Side-chain changes in a nanobody against Avd

The target is Avd, a protein of bacterial diversity-generating retroelements.

Target sequence: MVELSRMEVRADDVIQYGYIAVKQFPKSEKFVLATRITDTMWELAALISSAIDAQYNSDKIKLMKEADRELRKLRIMVRNSMKLGFLPFKKYEHWSKLNDELGRMIGAWMRQISNRKG

Starting nanobody (numbered sequentially, as is the target): QVQLVESGGGLVRPGGSLRLSCAASGSIDIIKYMGWYRQAPGKQRELVARIYSSGYTLYADSVKGRFTISRDNAKNAVYLQMNSLKPEDTAVYYCNAKLFFSRGDGYWGQGTQVTVSS

Structure prediction before any mutation:
């Protein structure tokens, strides 16, 4: 069973590492790509937080699906940050591991709620 | 770190309407949710309505359909439209804001009195 406090901690880890990672972006990209990345990370955290507190399972699933879509957007931006040379492979690898673990938690939690519907 | 200022309370007849406002100032980067609680004399404080940064809203059963919470993200403000007011809605209404990464119940305003009576 996915522990909800661990999911919020993992989302925090994604954000904390994301801020470290974007610090080294070229100055020209800090206003553009870095801003889009940080906005996406905060939207992801907001969706997770409200899903945890939502009263109805249908709302929880809807909000977590939105969180999953935001996570997909984040993965695209993180990968392209590495491909464009803004992010060293080692930092890309660590950030990706954090994102992947969060994605597994979101998926597992949605399955748990769907299976316990009743 | 965060100051909350409520306004809009007052005396109103049964069936009337009031709109409460709450503005947040200070270190308000990342608000997780804002909301309203109320406390009548001799009773415990109770949740009235809450709005998350994701846009998700919660209401106490006693106010569903009569009260609407809304938010202006640009002003870091939250509003409570209270329609079809009843004497049992009489209470001090407190604004509340919770930040990401903070512990406990978050920040509280000083309260605004709402009185519904003939």
């Amino acid at each position: 069973m996915v522990e909800l406090s661990r999911m919020e901690v993992r989302a925090d880890d994604v954000i904390q590492y994301g801020y470290i990672a974007v610090k080294q972006f070229p100055k020209s990209e800090k206003f553009v790509l870095a801003t889009r990345i940080t906005d996406t990370m905060w939207e992801l955290a907001a969706l997770i937080s409200s899903a945890i507190d939502a009263q109805y399972n249908s709302d929880k699933i809807k909000l977590m699906k939105e969180a999953d879509r935001e996570l997909r957007k984040l993965r695209i931006m993180v990968r392209n940050s590495m491909k464009l040379g803004f992010l060293p492979f080692k930092k890309y690898e660590h950030w990706s591991k954090l994102n992947d673990e969060l994605g597994r938690m979101i998926g597992a939690w949605m399955r748990q709620i769907s299976n316990r519907k009743g | 770190q965060v100051q909350l200022v409520e306004s809009g309370g007052g005396l109103v007849r049964p069936g009337g309407s009031l709109r409460l406002s709450c503005a947040a100032s200070g270190s308000i980067d990342i608000i997780k949710y804002m909301g309203w609680y109320r406390q009548a004399p001799g009773k415990q404080r109770e949740l009235v309505a809450r709005i998350y940064s994701s846009g998700y809203t919660l209401y106490a059963d006693s106010v569903k359909g009569r009260f609407t919470i809304s938010r202006d993200n640009a002003k870091n403000a939250v509003y409570l439209q209270m329609n079809s007011l009843k004497p049992e809605d009489t209470a001090v209404y407190y604004c509340n804001a919770k930040l990401f990464f903070s512990r406990g119940d978050g920040y509280w305003g000083q309260g605004t009195q709402v009185t519904v009576s003939s």

All structures and binding effects described here were computed, and none was measured.

The first mutant combined I30P in CDR1 with S54T and Y56R in CDR2. The nanobody's I30 had rested on target W42, and its S54 had touched target A46 and L47 and hydrogen-bonded to S50. Its Y56 had lain against target S50, A54, D59 and L63, with hydrogen bonds to D59 and the Q55 backbone. With these changes in place, the binder was predicted to fall far short of the parent sequence, the best design so far. No reliable pose emerged, and no single change could be blamed.

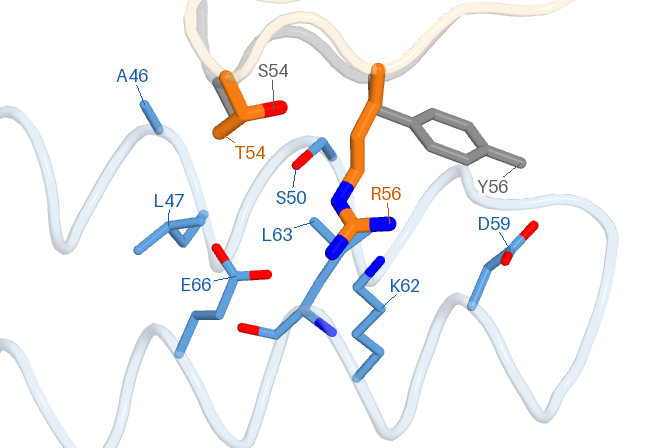
Y56R and S54T overlaid on the parent pose near target A46, S50, D59 and L63, with old side chains gray, new ones orange and target residues blue. These views use one predicted model apiece and draw its polar contacts as dashes; the text counts only contacts that most of the models share.

Y56L replaced only that tyrosine, with its packing from target S50 to L63 and its hydrogen bonds. In our computational screen, it was predicted to weaken binding greatly. The mutant could not be placed with confidence. Leucine is shorter and has no hydroxyl, so it probably could neither cover the same surface nor bond to target D59.

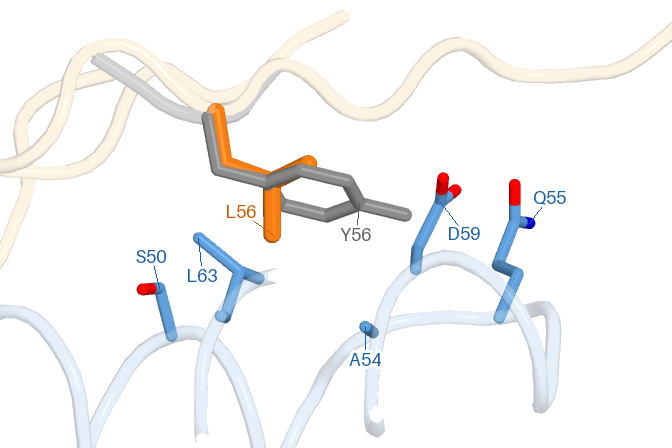
Y56L overlaid on the parent pose near target S50, A54, D59 and L63.

Y52R, Y56M and L58P came together in CDR2. Besides Y56, they replaced Y52, which lay against target S50 and D53 and hydrogen-bonded to D53, and L58, which touched target Q55. The modelled interface became much weaker, with no dependable pose. Losing Y56 may have been enough, though proline could also have distorted the backbone.

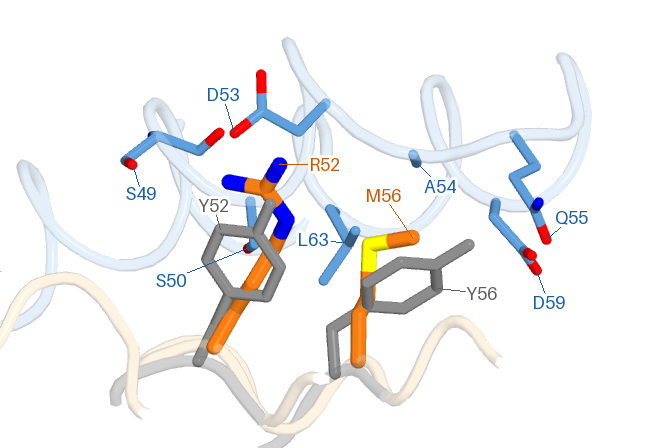
Y56M and Y52R overlaid on the parent pose near target S50, D53, D59 and L63.

The next mutant carried R50G, S54D and L58M. Binder R50 had grazed target D53, S54 had bonded to target S50, and L58 had touched target Q55. The predicted effect on binding was strongly negative, and the pose was uncertain. Removing a positive charge and adding a negative one plausibly suited this acidic surface poorly.

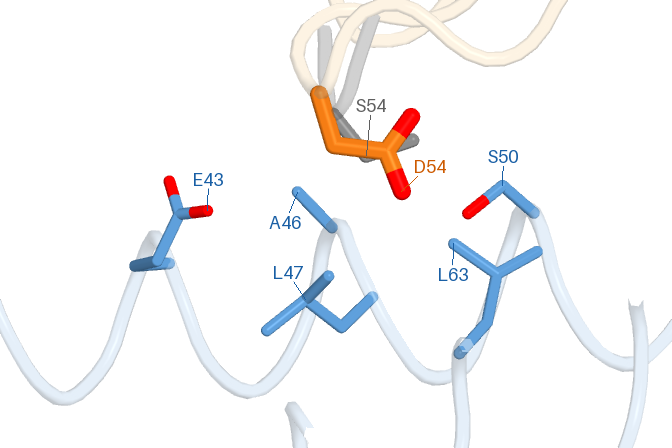
S54D overlaid on the parent pose near target E43, A46, L47 and S50.

L58K alone put lysine in place of the leucine beside target Q55. In the model, this binder appeared to match the parent sequence, which was kept. The lysine still touched Q55 and added a hydrogen bond to the target D53 backbone, while binder F101 lost contact with target I15. The gain and loss may have cancelled.

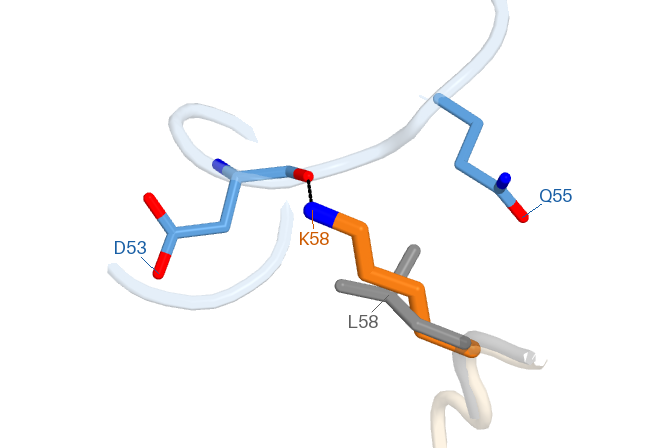
L58K beside target D53 and Q55.

F100I changed a CDR3 phenylalanine that sat on target W42, A45 and A46. It was predicted to weaken binding sharply, and no trustworthy pose remained. Isoleucine is also hydrophobic, so this patch of tryptophan and alanines probably needed the size or flat shape of the ring.

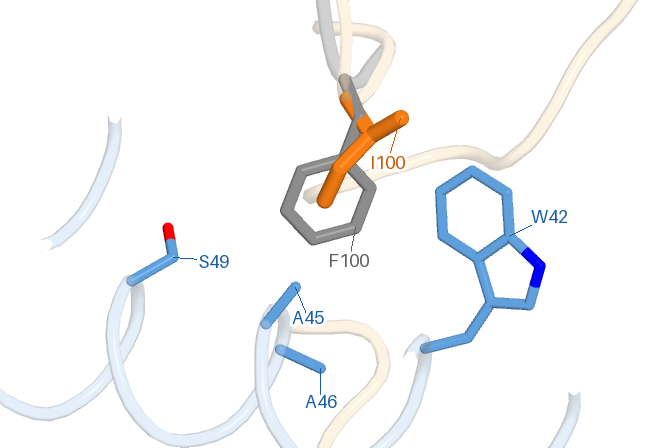
F100I near target W42, A45, A46 and S49.

F101L changed the neighboring phenylalanine, which touched target D12, I15 and W42. The computed interface became neither stronger nor weaker, and the change was not retained. Leucine only brushed W42, suggesting that the wider contacts of F101 contributed little.

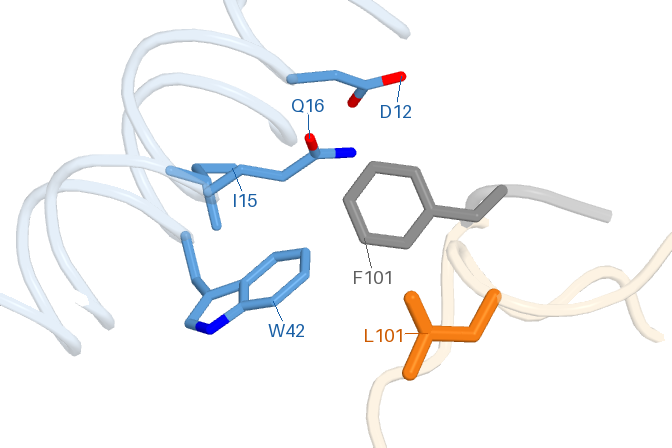
F101L near target D12, I15, Q16 and W42.

Y52H replaced the tyrosine that lay against target S50 and hydrogen-bonded to D53. Its predicted effect on binding was positive, and this mutant became the parent sequence. Histidine kept the same contacts, and binder L58 now reached target D53. The smaller polar ring may have let the loop settle closer, though the contacts explain little of the gain.

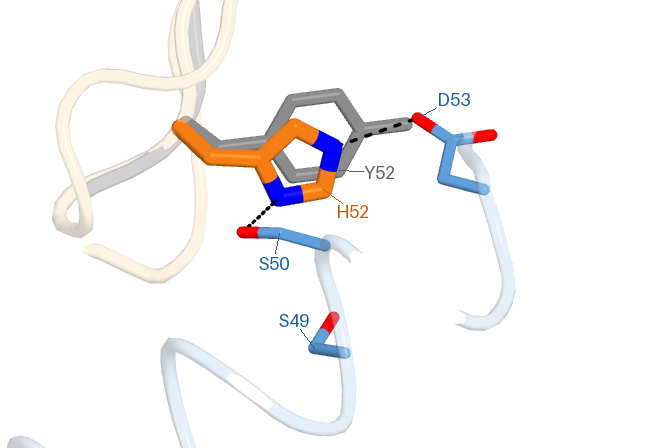
Y52H beside target S49, S50 and D53.

S53Y, Y56F and Y59R were then combined. Binder S53 had skimmed target A46, Y56 had bonded to target D59, and Y59 had made a backbone hydrogen bond with target Q55. This binder was predicted to underperform the parent sequence by a wide margin and had no convincing pose. Phenylalanine lacks the tyrosine hydroxyl, but the accompanying changes left the importance of that group unproven.

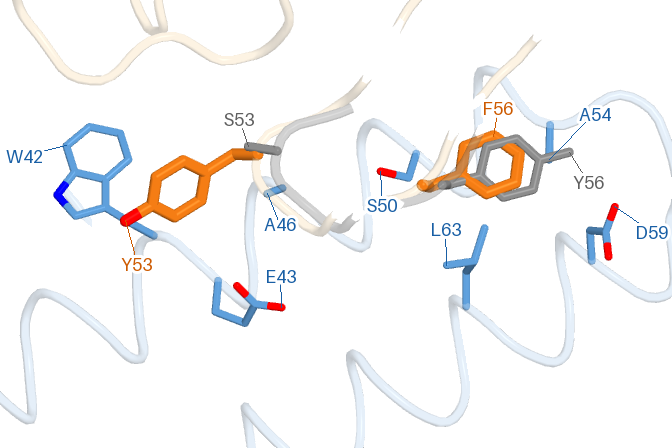
Y56F and S53Y near target W42, A46, S50, D59 and L63.

D29F replaced a CDR1 aspartate that had no lasting contact with the target. It was predicted to leave binding about the same and was set aside. The phenylalanine found no steady partner either, which probably explains the indifference.

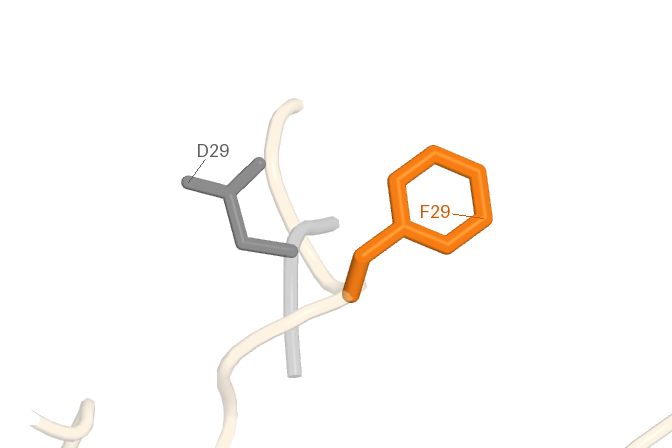
D29F, with no target residue close enough to be drawn.

Another mutant joined I30F, R50K and S54Y. In the parent sequence, I30 touched target W42, R50 now formed a salt bridge with target D53, and S54 touched target A46 and bonded to S50. The modelled interface became weaker. F30 stayed on W42 and K50 kept the salt bridge, while Y54 lay against target E43 and A46 without the bond to S50. That missing bond was a plausible cause, though it was not isolated.

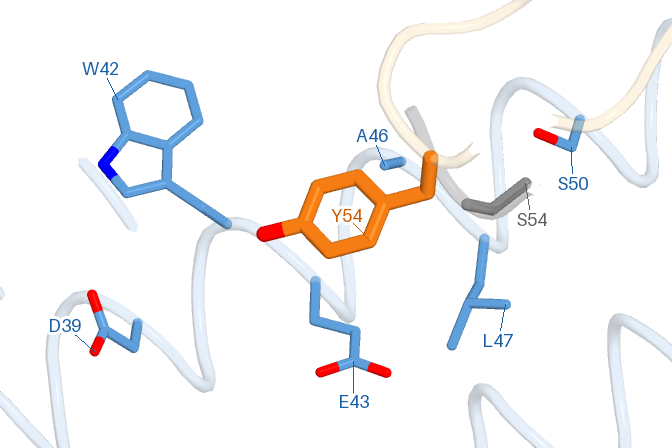
S54Y near target E43, A46, L47 and S50.

R50Q neutralized the arginine paired with target D53. The computed effect on binding was severely negative. Glutamine made no steady contact, binder H52 lost its hydrogen bond to D53, and binder L58 lost touch with it too. The salt bridge thus seemed to hold a cluster of CDR2 contacts around this aspartate.

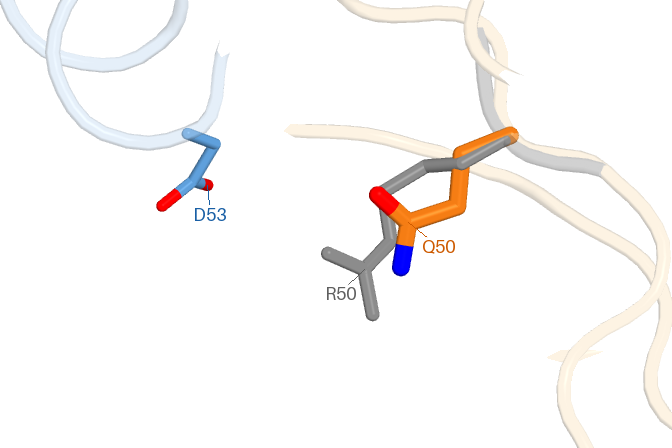
R50Q near target D53.

S53R, Y56H and L58F altered the binder's light contact with target A46, its packing and bonding around target D59, and its contact with target D53 and Q55, respectively. With them in place, the binder was predicted to do far worse than the parent sequence. No pose was well supported, which again fitted a need for Y56 without singling it out.

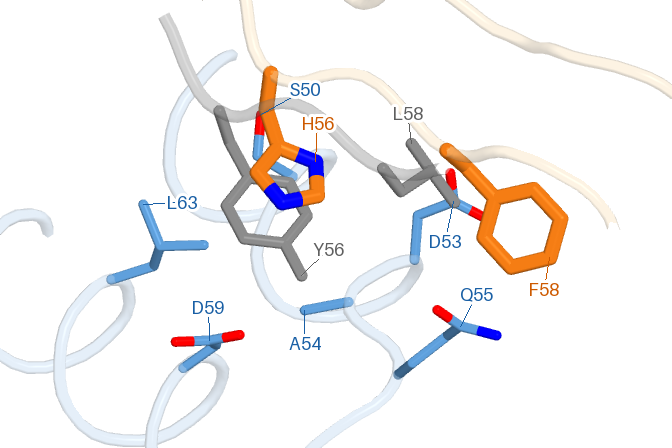
Y56H and L58F near target D53, Q55, D59 and L63.

I30E, S54I and F101D spanned all three CDRs. I30 had touched target W42, F101 target W42 and D12, and S54 had bonded to target S50. The combination was predicted to weaken binding greatly, and its placement was unresolved. Carboxylates are costly to bury against tryptophan and may be repelled by target D12, while isoleucine cannot make the serine's hydrogen bond. Any of these could have contributed.

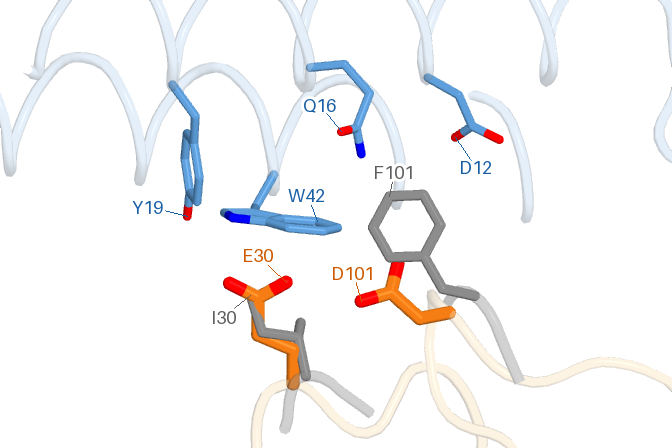
F101D and I30E overlaid on the parent pose near target D12, Q16, Y19 and W42.

D29F returned alongside I30M and S53L. Binder D29 had no regular partner, I30 touched target W42, and S53 only skimmed target A46. The predicted interface became stronger, and all three changes entered the parent sequence. F29 and M30 both lay against W42, and L53 settled on A46. Fuller hydrophobic cover of this helix was the likely reason. Since D29F had been neutral alone, the gain apparently required at least one of its companions.

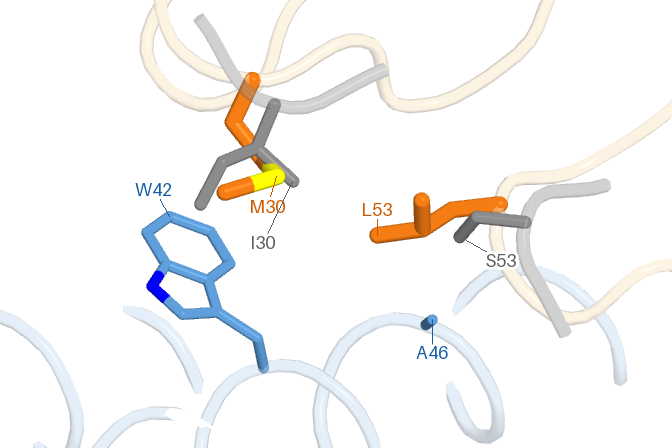
I30M and S53L beside target W42 and A46.

L58F was then made alone, replacing a leucine that rested on target D53. Its predicted effect on binding was negative. The phenylalanine touched target Q55 instead, and binder Y56 lost its hydrogen bond to target D59. The rigid ring may have nudged that tyrosine out of position.

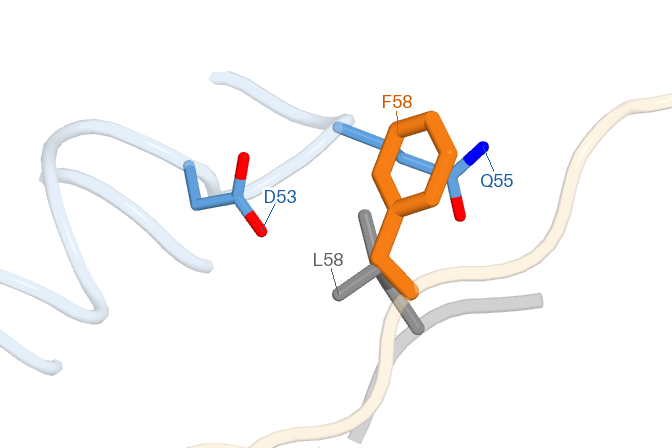
L58F near target D53 and Q55.

M30I and H52Y restored two starting residues, together with R103D in CDR3. M30 had touched target W42, H52 had lain against target S49, S50 and D53 and bonded to D53, and R103 had no persistent contact. In the model, this binder appeared to underperform the parent sequence. Each position kept the same partners, so the contacts did not explain the drop, though it agreed with the earlier preference for H52.

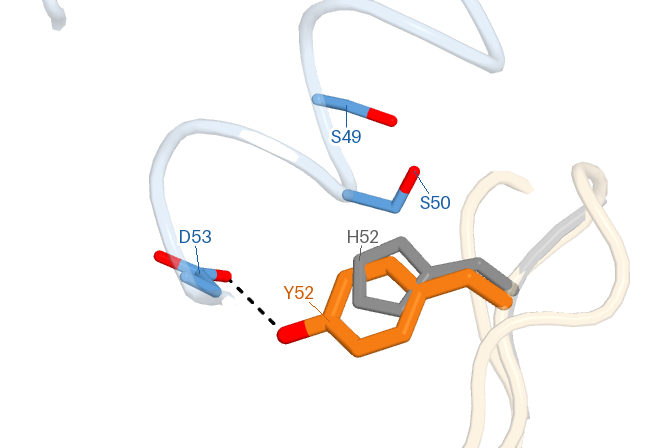
H52Y beside target S49, S50 and D53.

F29L, S54N and D105E formed the next mutant. F29 had touched target W42, S54 had touched target A46 and L47 and bonded to S50, and D105 had no steady partner. The trio was predicted to strengthen binding and became the parent sequence. L29 stayed on W42, N54 kept A46 and the bond to S50 but not L47, and E105 remained unpaired. Binder H52 gained a hydrogen bond to target S49, while framework K64 lost one to the target's Y56. A better polar fit around target S49 and S50 may have helped, but no change could be credited separately.

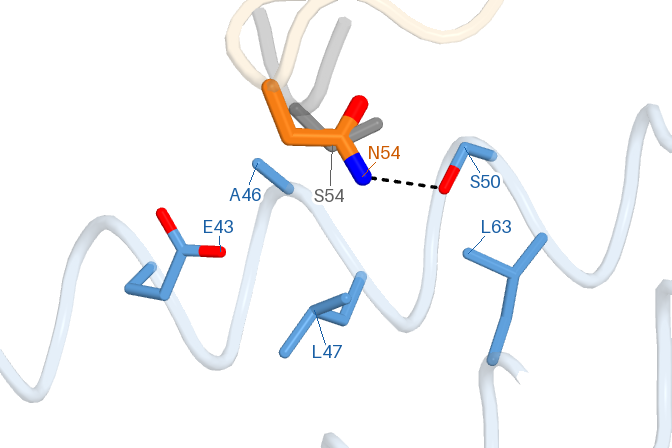
S54N near target E43, A46, L47 and S50.

Y56R was then made alone, replacing the binder tyrosine that lay against target S50, A54, D59 and L63 and bonded to D59. The computed interface became weaker, and the change was dropped. Arginine touched only S50 and L63, forming no salt bridge with D59, and binder H52 lost its contacts with target S49. As with leucine, the side chain probably could not reproduce the ring's fit.

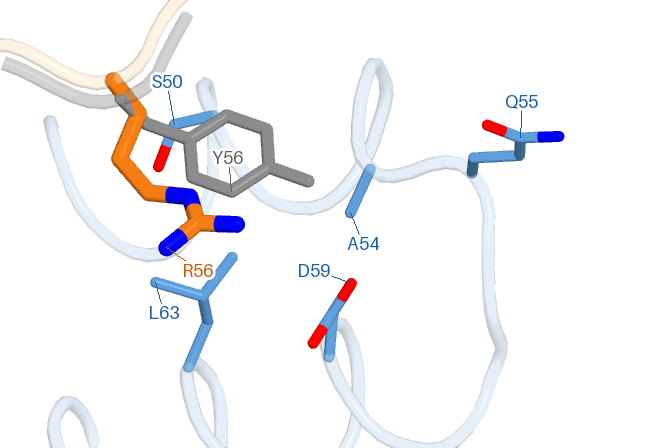
Y56R near target S50, A54, D59 and L63.

The best design overall carried D29L, I30M, Y52H, S53L, S54N and D105E. It had a confidently modelled interface and was predicted to bind far better than the starting nanobody.

Final sequence: QVQLVESGGGLVRPGGSLRLSCAASGSILMIKYMGWYRQAPGKQRELVARIHLNGYTLYADSVKGRFTISRDNAKNAVYLQMNSLKPEDTAVYYCNAKLFFSRGEGYWGQGTQVTVSS

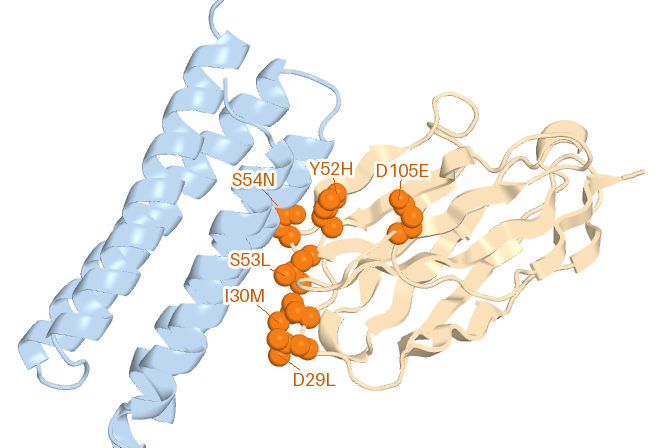
The final complex, with the target pale blue, the binder pale orange and side chains that differ from the start as orange spheres.

For this target, the predictions favor three anchors on the binder: aromatic F100 on target W42 and A45, positively charged R50 paired with target D53, and Y56 lying across target S50, A54 and L63 while bonding to D59. Histidine is preferred to tyrosine at binder position 52, beside target S49 and D53. With less certainty, because the changes came in groups, they favor hydrophobic side chains at binder positions 29, 30 and 53 over target W42 and A46, and a small polar residue such as asparagine at 54 to bond with target S50. Binder K32 kept its salt bridge with target E8 but was never varied.

Leucine at binder position 101 and lysine at 58 were tolerated. The predictions argue against replacing Y56, exchanging the F100 ring for isoleucine, neutralizing R50 or putting phenylalanine at 58, and more tentatively against acidic side chains facing target W42.